Mutational analysis of a nanobody against the UPF0102 protein GX755_04720

The target, UPF0102 protein GX755_04720 from Bacillota, has the sequence: MKDKMKDKRKQTGQLGEEIALAYLLDQGYRLLTRNYQCSLGEVDLIVAKQDTLVFVEVRTRHGVRYGSPEESVSRTKRDRVRRVAQYYLKSYSNKDVPIRFDVVGIALGSQNEVVKLNHIQGAF

The starting binder is a nanobody with the sequence: EVQLVESGGGLVQAGGFLRLSCELRGSISSIAPIAWFRQAPGKEREFVAGMLVLPYYAEFVKGRFTISRDNAKSTVYLQMSSLKPEDTAIYFCARISFDRPSWRPDGAEYWGRGTQVTVSS

Folding the sequences together gives this model.
Amino acid sequence: MKDKMKDKRKQTGQLGEEIALAYLLDQGYRLLTRNYQCSLGEVDLIVAKQDTLVFVEVRTRHGVRYGSPEESVSRTKRDRVRRVAQYYLKSYSNKDVPIRFDVVGIALGSQNEVVKLNHIQGAF
Amino acid sequence: EVQLVESGGGLVQAGGFLRLSCELRGSISSIAPIAWFRQAPGKEREFVAGMLVLPYYAEFVKGRFTISRDNAKSTVYLQMSSLKPEDTAIYFCARISFDRPSWRPDGAEYWGRGTQVTVSS
């Protein structure tokens, strides 16, 4: 039972990442890397629009209650994403590229339909 | 400019098949969320099927229709089978808002001109 609950949360997160990516591509972003991992942590999506490099945290949940999925990314998670970004930039061709950290919050209904999507640019 | 172009409508006998196509042209993304609606004479437009990431169907569809997409061709399809005379309507495709998706006509940002489907008994 507990393992099945963890598997469902993983599947929900994967669906949310697919939805967020589809949304970002629709908005004119280009995908650079998804599920980027290094020794310092992980970032869900790395995308670009024009000359800006954007590191995206995707938050997904069922329902549309108070505490929307985009409202807070913990201080610890924000710090990890910033460190991962600096690590990513070590190999990036333009060291002076503007960077931005975004959150995409997704609320799903009981049939996994999108009820609401909120894109917070420059969330941290 | 955004353009949605429906095709594939026609006259078919009850129990028959049709495949409708919705080509996404202009400045609309090939992965844009698309829905099919239909409008019979004297009735309001009603949702038939939609494709954001996963397919969604109106209850009356009952497995008779399948929505799919080919992003390389910027086209969304509605495969219709087991057609009934009550399926007779003008079928429209529409681009749906990503951030507040609604499977109702007021959730549509852009509409095609429609394609007529007529099912004879």

The site centres on a target helix bearing Ile19, Ala22, Tyr23, Leu25 and Asp26, beside a loop and strand running from Asn112 to Leu117. The binder's first recognition loop, CDR1, meets the helix, while CDR2 and CDR3 touch both regions. Residues are numbered sequentially along each chain. All structures here are computed, so every effect on binding is a prediction and not a measurement. Each mutant is made from, and compared with, the best design so far, called the incumbent.

With V53E, F98Y and D99Y, the binder is predicted to hold the target far less firmly. Originally, Val53 rests on target Ile19, Phe98 lies among target Ala22, Tyr23, Asp26 and Leu117, and Asp99 shares a backbone hydrogen bond with that leucine. The mutant cannot be placed reliably, and no single mutation can be blamed.

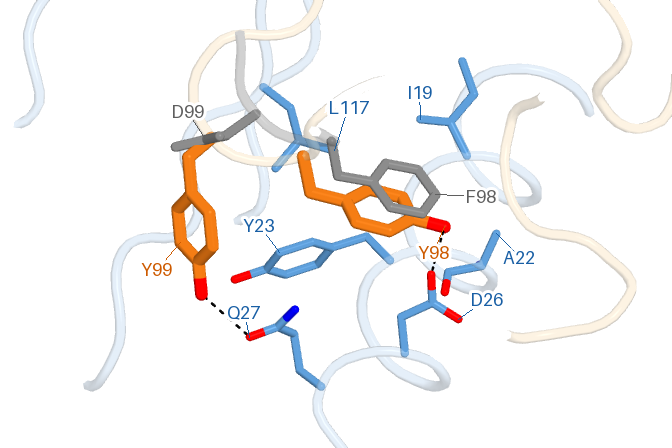
F98Y and D99Y near target Ala22, Tyr23, Asp26 and Leu117, with old side chains gray, new ones orange and target residues blue. Throughout, dashed lines are the polar contacts of just the one model drawn; the description keeps to bonds found in a majority of the models.

Carrying I31Y, the modelled complex appears more stable, and this mutant becomes the incumbent. In CDR1, Ile31 touches target Ala22 and Leu25. The tyrosine keeps only Leu25, while binder Asp99 gains packing against target Leu117. The broad ring may cover Leu25 better.

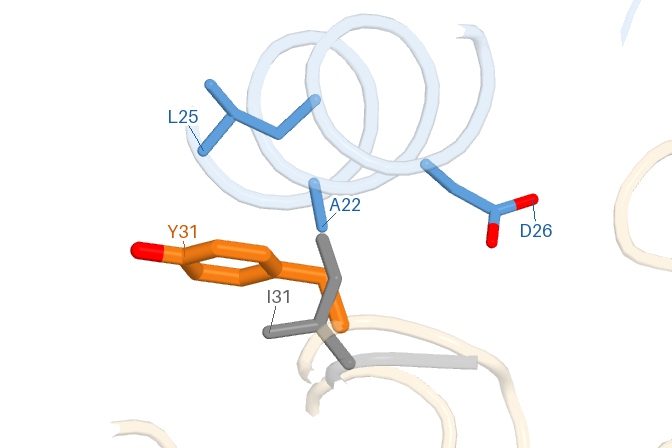
I31Y beside target Ala22, Leu25 and Asp26.

Once F98H is made, the binder is expected to grip far more loosely. Phenylalanine's seat between the target helix and Leu117 gives way to an uncertain binding mode, suggesting that a smaller, more polar ring suits this largely nonpolar patch poorly.

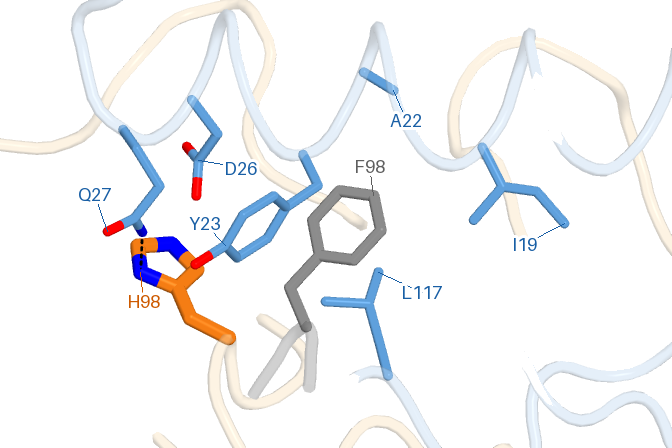
F98H among target Ala22, Tyr23, Asp26 and Leu117.

The L54R mutant, as modelled, is seemingly a weaker binder. Like leucine, this CDR2 arginine touches target Leu15, and it adds a salt bridge to target Glu18, but binder Asp99 loses its packing against target Leu117. The new charge pair may not repay the cost of shedding water.

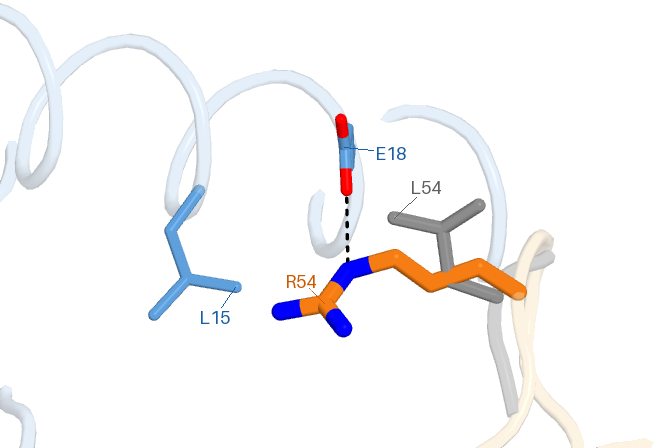
L54R near target Leu15 and Glu18, with the old binder overlaid on the new pose.

With S29Y, L54I and F98Y, the predicted hold is far weaker. The replaced residues touch target Asp26, Leu15 and the patch around Tyr23, respectively, and the mutant finds no dependable placement. Both mutants containing F98Y fare badly, which casts suspicion on the added hydroxyl without isolating it.

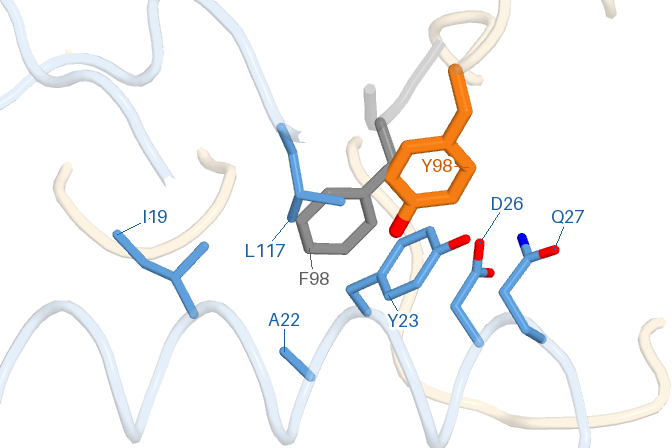
F98Y overlaid on the earlier pose, near target Ala22, Tyr23 and Asp26.

Carrying F98E, the computed complex appears far less stable and has no well-defined arrangement. Glutamate removes the ring lying against target Ala22 and Tyr23 and would put a negative charge near target Asp26, both plausible penalties.

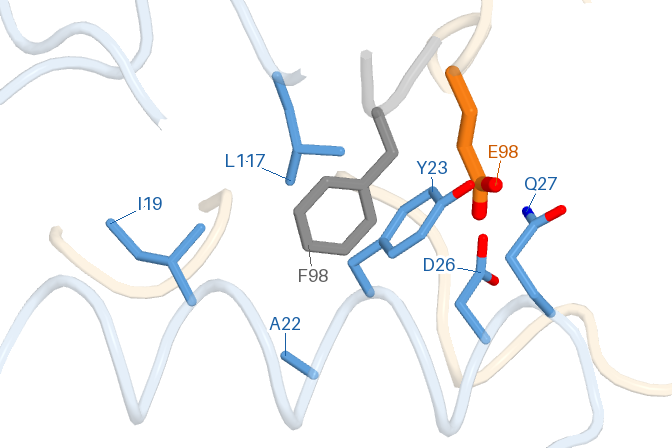
F98E overlaid on the earlier pose, near target Tyr23, Asp26 and Leu117.

Once S29G is made, the expected grip is far looser. Ser29 in CDR1 rests against target Asp26, which glycine scarcely reaches. Binder Tyr31, Leu52 and Val53 gain contacts with target Ala22, Ile19 and Leu15, but binder Asp99 loses both its hydrogen bond and its packing with target Leu117. The serine may therefore help to seat the wider interface.

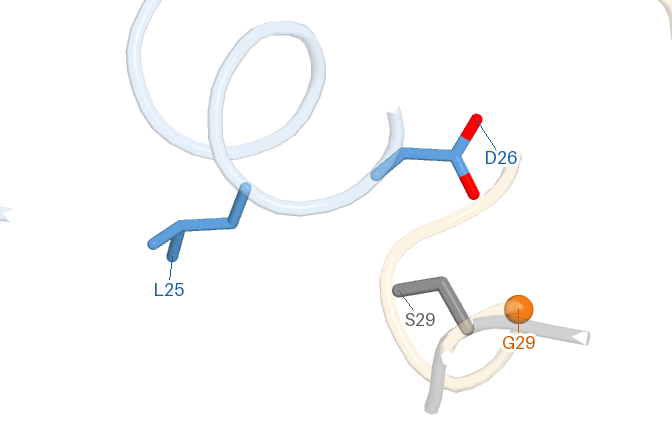
S29G beside target Leu25 and Asp26.

Modelled with the target, R95V seems a far weaker binder. Arg95 in CDR3 forms a salt bridge with target Asp26, whereas the mutant has no trustworthy bound position. A short, neutral valine cannot supply this pairing, which probably anchors the loop.

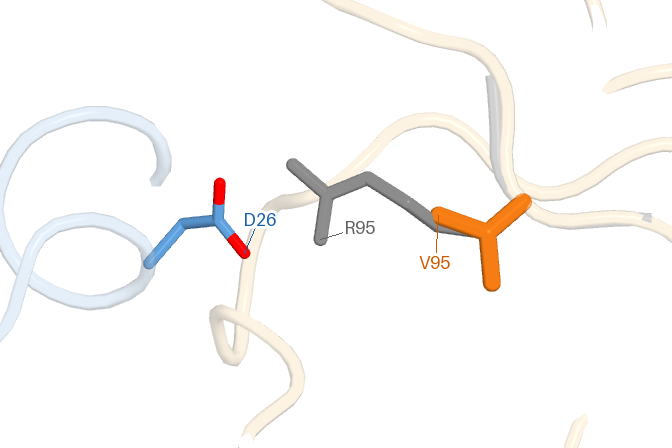
R95V overlaid on the earlier pose, opposite target Asp26.

With D99H, the binder is predicted to hold more firmly, and the mutation joins I31Y in the incumbent. Histidine keeps the backbone hydrogen bond to target Leu117 and leans on target Tyr23, although binder residues 98 and 99 no longer pack against Leu117. A mostly neutral ring may be a better neighbour for the tyrosine than a carboxylate is.

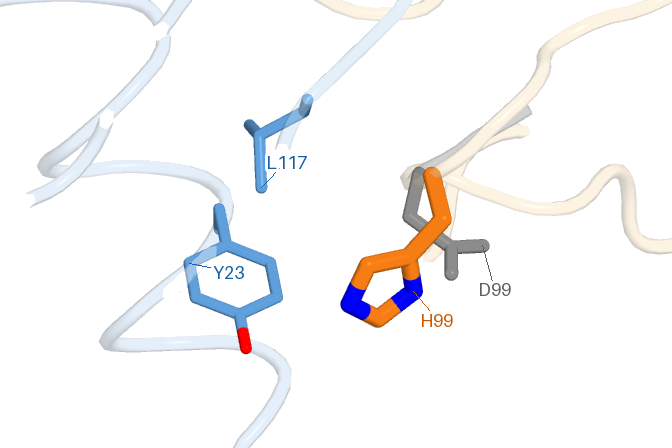
D99H near target Tyr23 and Leu117.

Carrying L54S, the modelled complex appears less stable. Serine exchanges leucine's contact with target Leu15 for backbone and side-chain hydrogen bonds to target Glu18. The binder shifts, bringing its Pro33 and Leu52 onto the helix, while Val53 leaves target Ile19 and Tyr56 loses a hydrogen bond to target Asn112 and packing against Glu113. These losses apparently outweigh the gains.

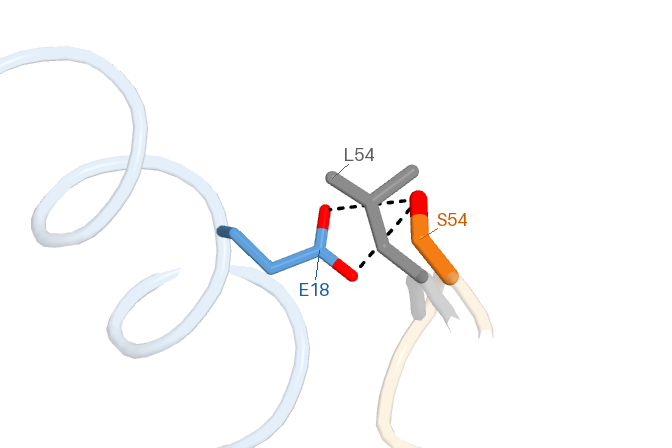
L54S beside target Glu18, with the old binder overlaid on the new pose.

Once L54S, Y56H and P101F are made together, the expected grip is tighter, and all three enter the incumbent. Ser54 again bonds to target Glu18, and His56 joins it, giving up tyrosine's bonds to the target backbone at Asn112 and Glu113. Where Pro101 only touches target Val114, Phe101 also reaches target Ile19 and forms a backbone hydrogen bond with Val114.

Elsewhere, binder Ser29 gains a hydrogen bond to target Asp26, binder Arg100 moves clear of the similarly charged target Lys116, and binder His99 largely releases target Tyr23 and Leu117. Since L54S alone is unfavourable, the benefit presumably depends on one or both of its companions.

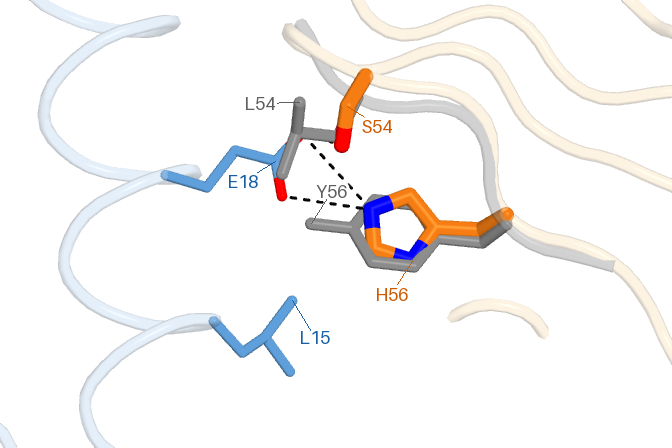
Y56H and L54S near target Leu15 and Glu18, with the old binder overlaid on the new pose.

The L52G mutant is, as modelled, a far weaker binder. Leu52 in CDR2 now lies across target Glu18, Ile19 and Ala22, whereas glycine makes no lasting contact. Removing the side chain probably leaves a gap against the helix.

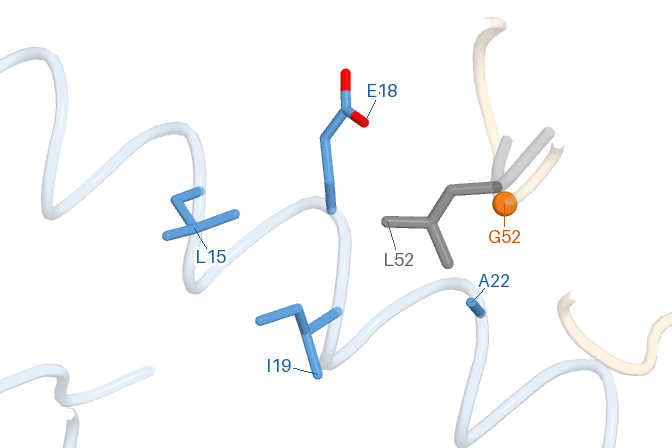
L52G opposite target Glu18, Ile19 and Ala22.

With V53T, the binder is predicted to hold about as firmly, and the incumbent keeps valine. The similarly shaped threonine preserves the backbone hydrogen bond to target Glu18 and the packing against target Glu18, Leu21 and Ala22. Its hydroxyl adds a bond to Glu18, perhaps merely replacing one made with water.

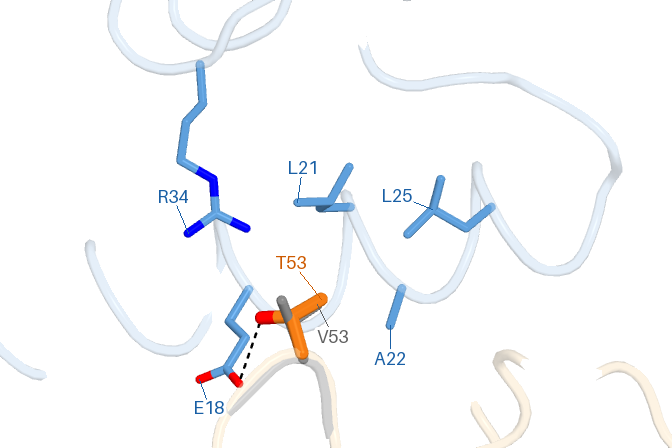
V53T beside target Glu18, Leu21 and Ala22.

Carrying S29D, the computed complex appears less stable. Serine's hydrogen bond to target Asp26 is lost, and the new aspartate only grazes that residue, plausibly because like charges repel. A new backbone bond from binder Ala32 to Asp26 does not seem to compensate.

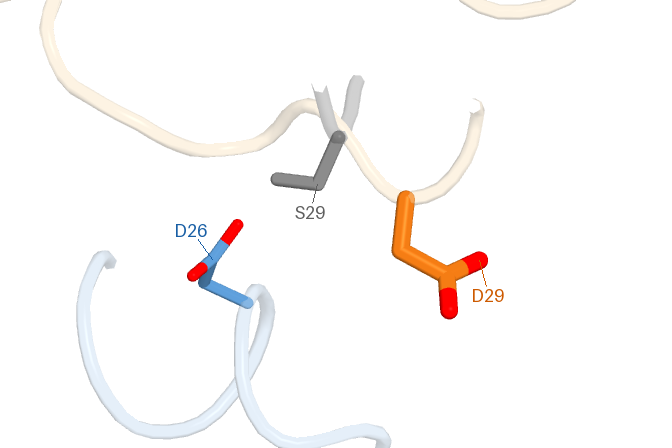
S29D beside target Asp26.

Once L52Y, F98I and H99W are made, the expected grip is far looser. Leu52 and Phe98 sit against the target helix, while His99 only skims the target. With all three replaced, no convincing binding mode emerges. Crowding or loss of the Phe98 ring could contribute, but the effects cannot be separated.

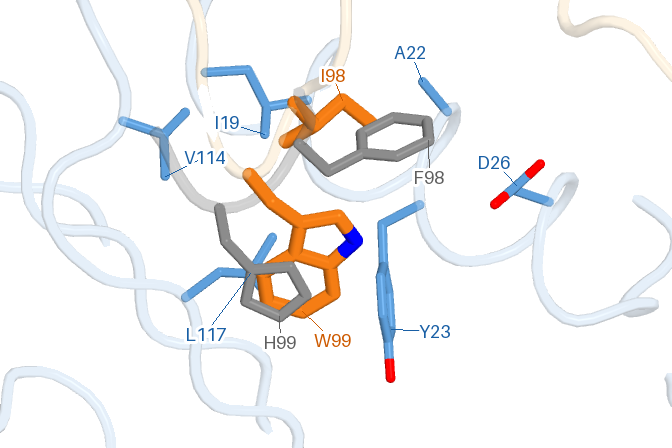
F98I and H99W near target Tyr23, Asp26, Val114 and Leu117.

Modelled in the complex, H99I seems a far weaker binder. Both side chains merely brush target Val114 through Leu117, and isoleucine loses a faint contact with target Tyr23. So small a change in contacts does not explain so large an effect.

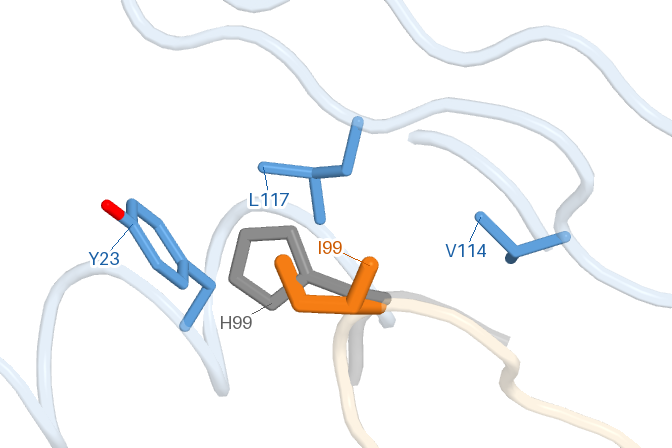
H99I near target Tyr23, Val114 and Leu117.

With H56R, the predicted hold is far weaker. Histidine's hydrogen bond to target Glu18 becomes a salt bridge, so the contacts alone do not account for the loss. The long arginine may fit poorly around a glutamate already engaged by binder Val53 and Ser54.

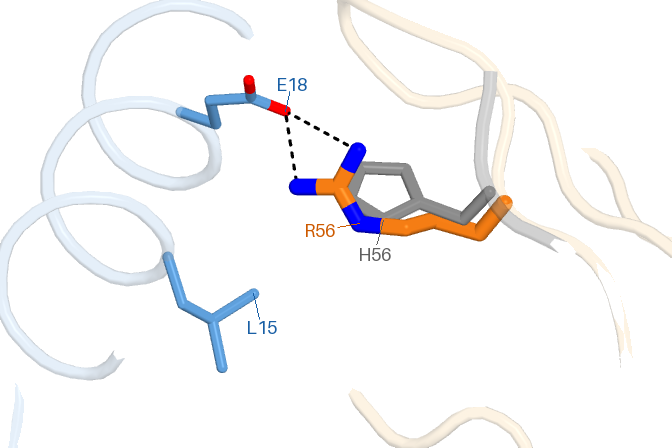
H56R near target Leu15 and Glu18.

The best design overall carries I31Y, L54S, Y56H, D99H and P101F. Its interface is modelled with confidence, and it is predicted to bind far better than the starting nanobody.

Its sequence is: EVQLVESGGGLVQAGGFLRLSCELRGSISSYAPIAWFRQAPGKEREFVAGMLVSPHYAEFVKGRFTISRDNAKSTVYLQMSSLKPEDTAIYFCARISFHRFSWRPDGAEYWGRGTQVTVSS

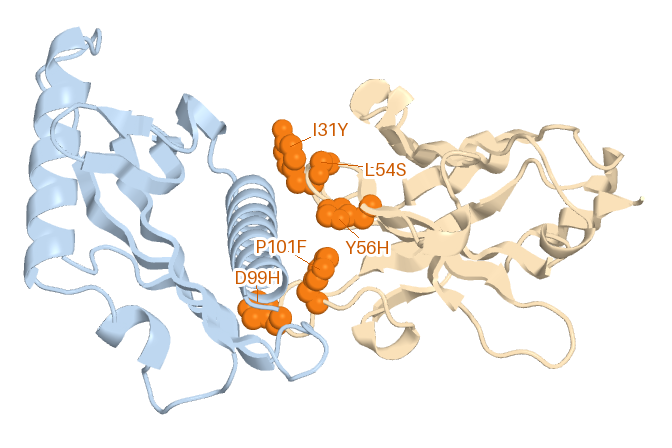
The final complex, with the target pale blue, the binder pale orange and the mutated side chains as orange spheres.

Against this target, the predictions favour nonpolar cover along the helix, with polar partners for its acidic Glu18 and Asp26. The cover comes from binder Tyr31, Leu52, Phe98 and a small branched residue, valine or threonine, at 53. Target Asp26 is best served by binder Ser29 and, judging from an earlier incumbent, Arg95. Binder Ser54 and His56, which hydrogen-bond to target Glu18, are favoured as a set with Phe101, which bridges target Ile19 and Val114. Histidine is preferred at binder position 99, although its final contacts do not show why.

The predictions argue against glycine at binder positions 29 or 52, acidic residues facing target Asp26, and the tested replacements of Phe98. They also disfavour arginine at 54 or 56, even though each forms a salt bridge with target Glu18.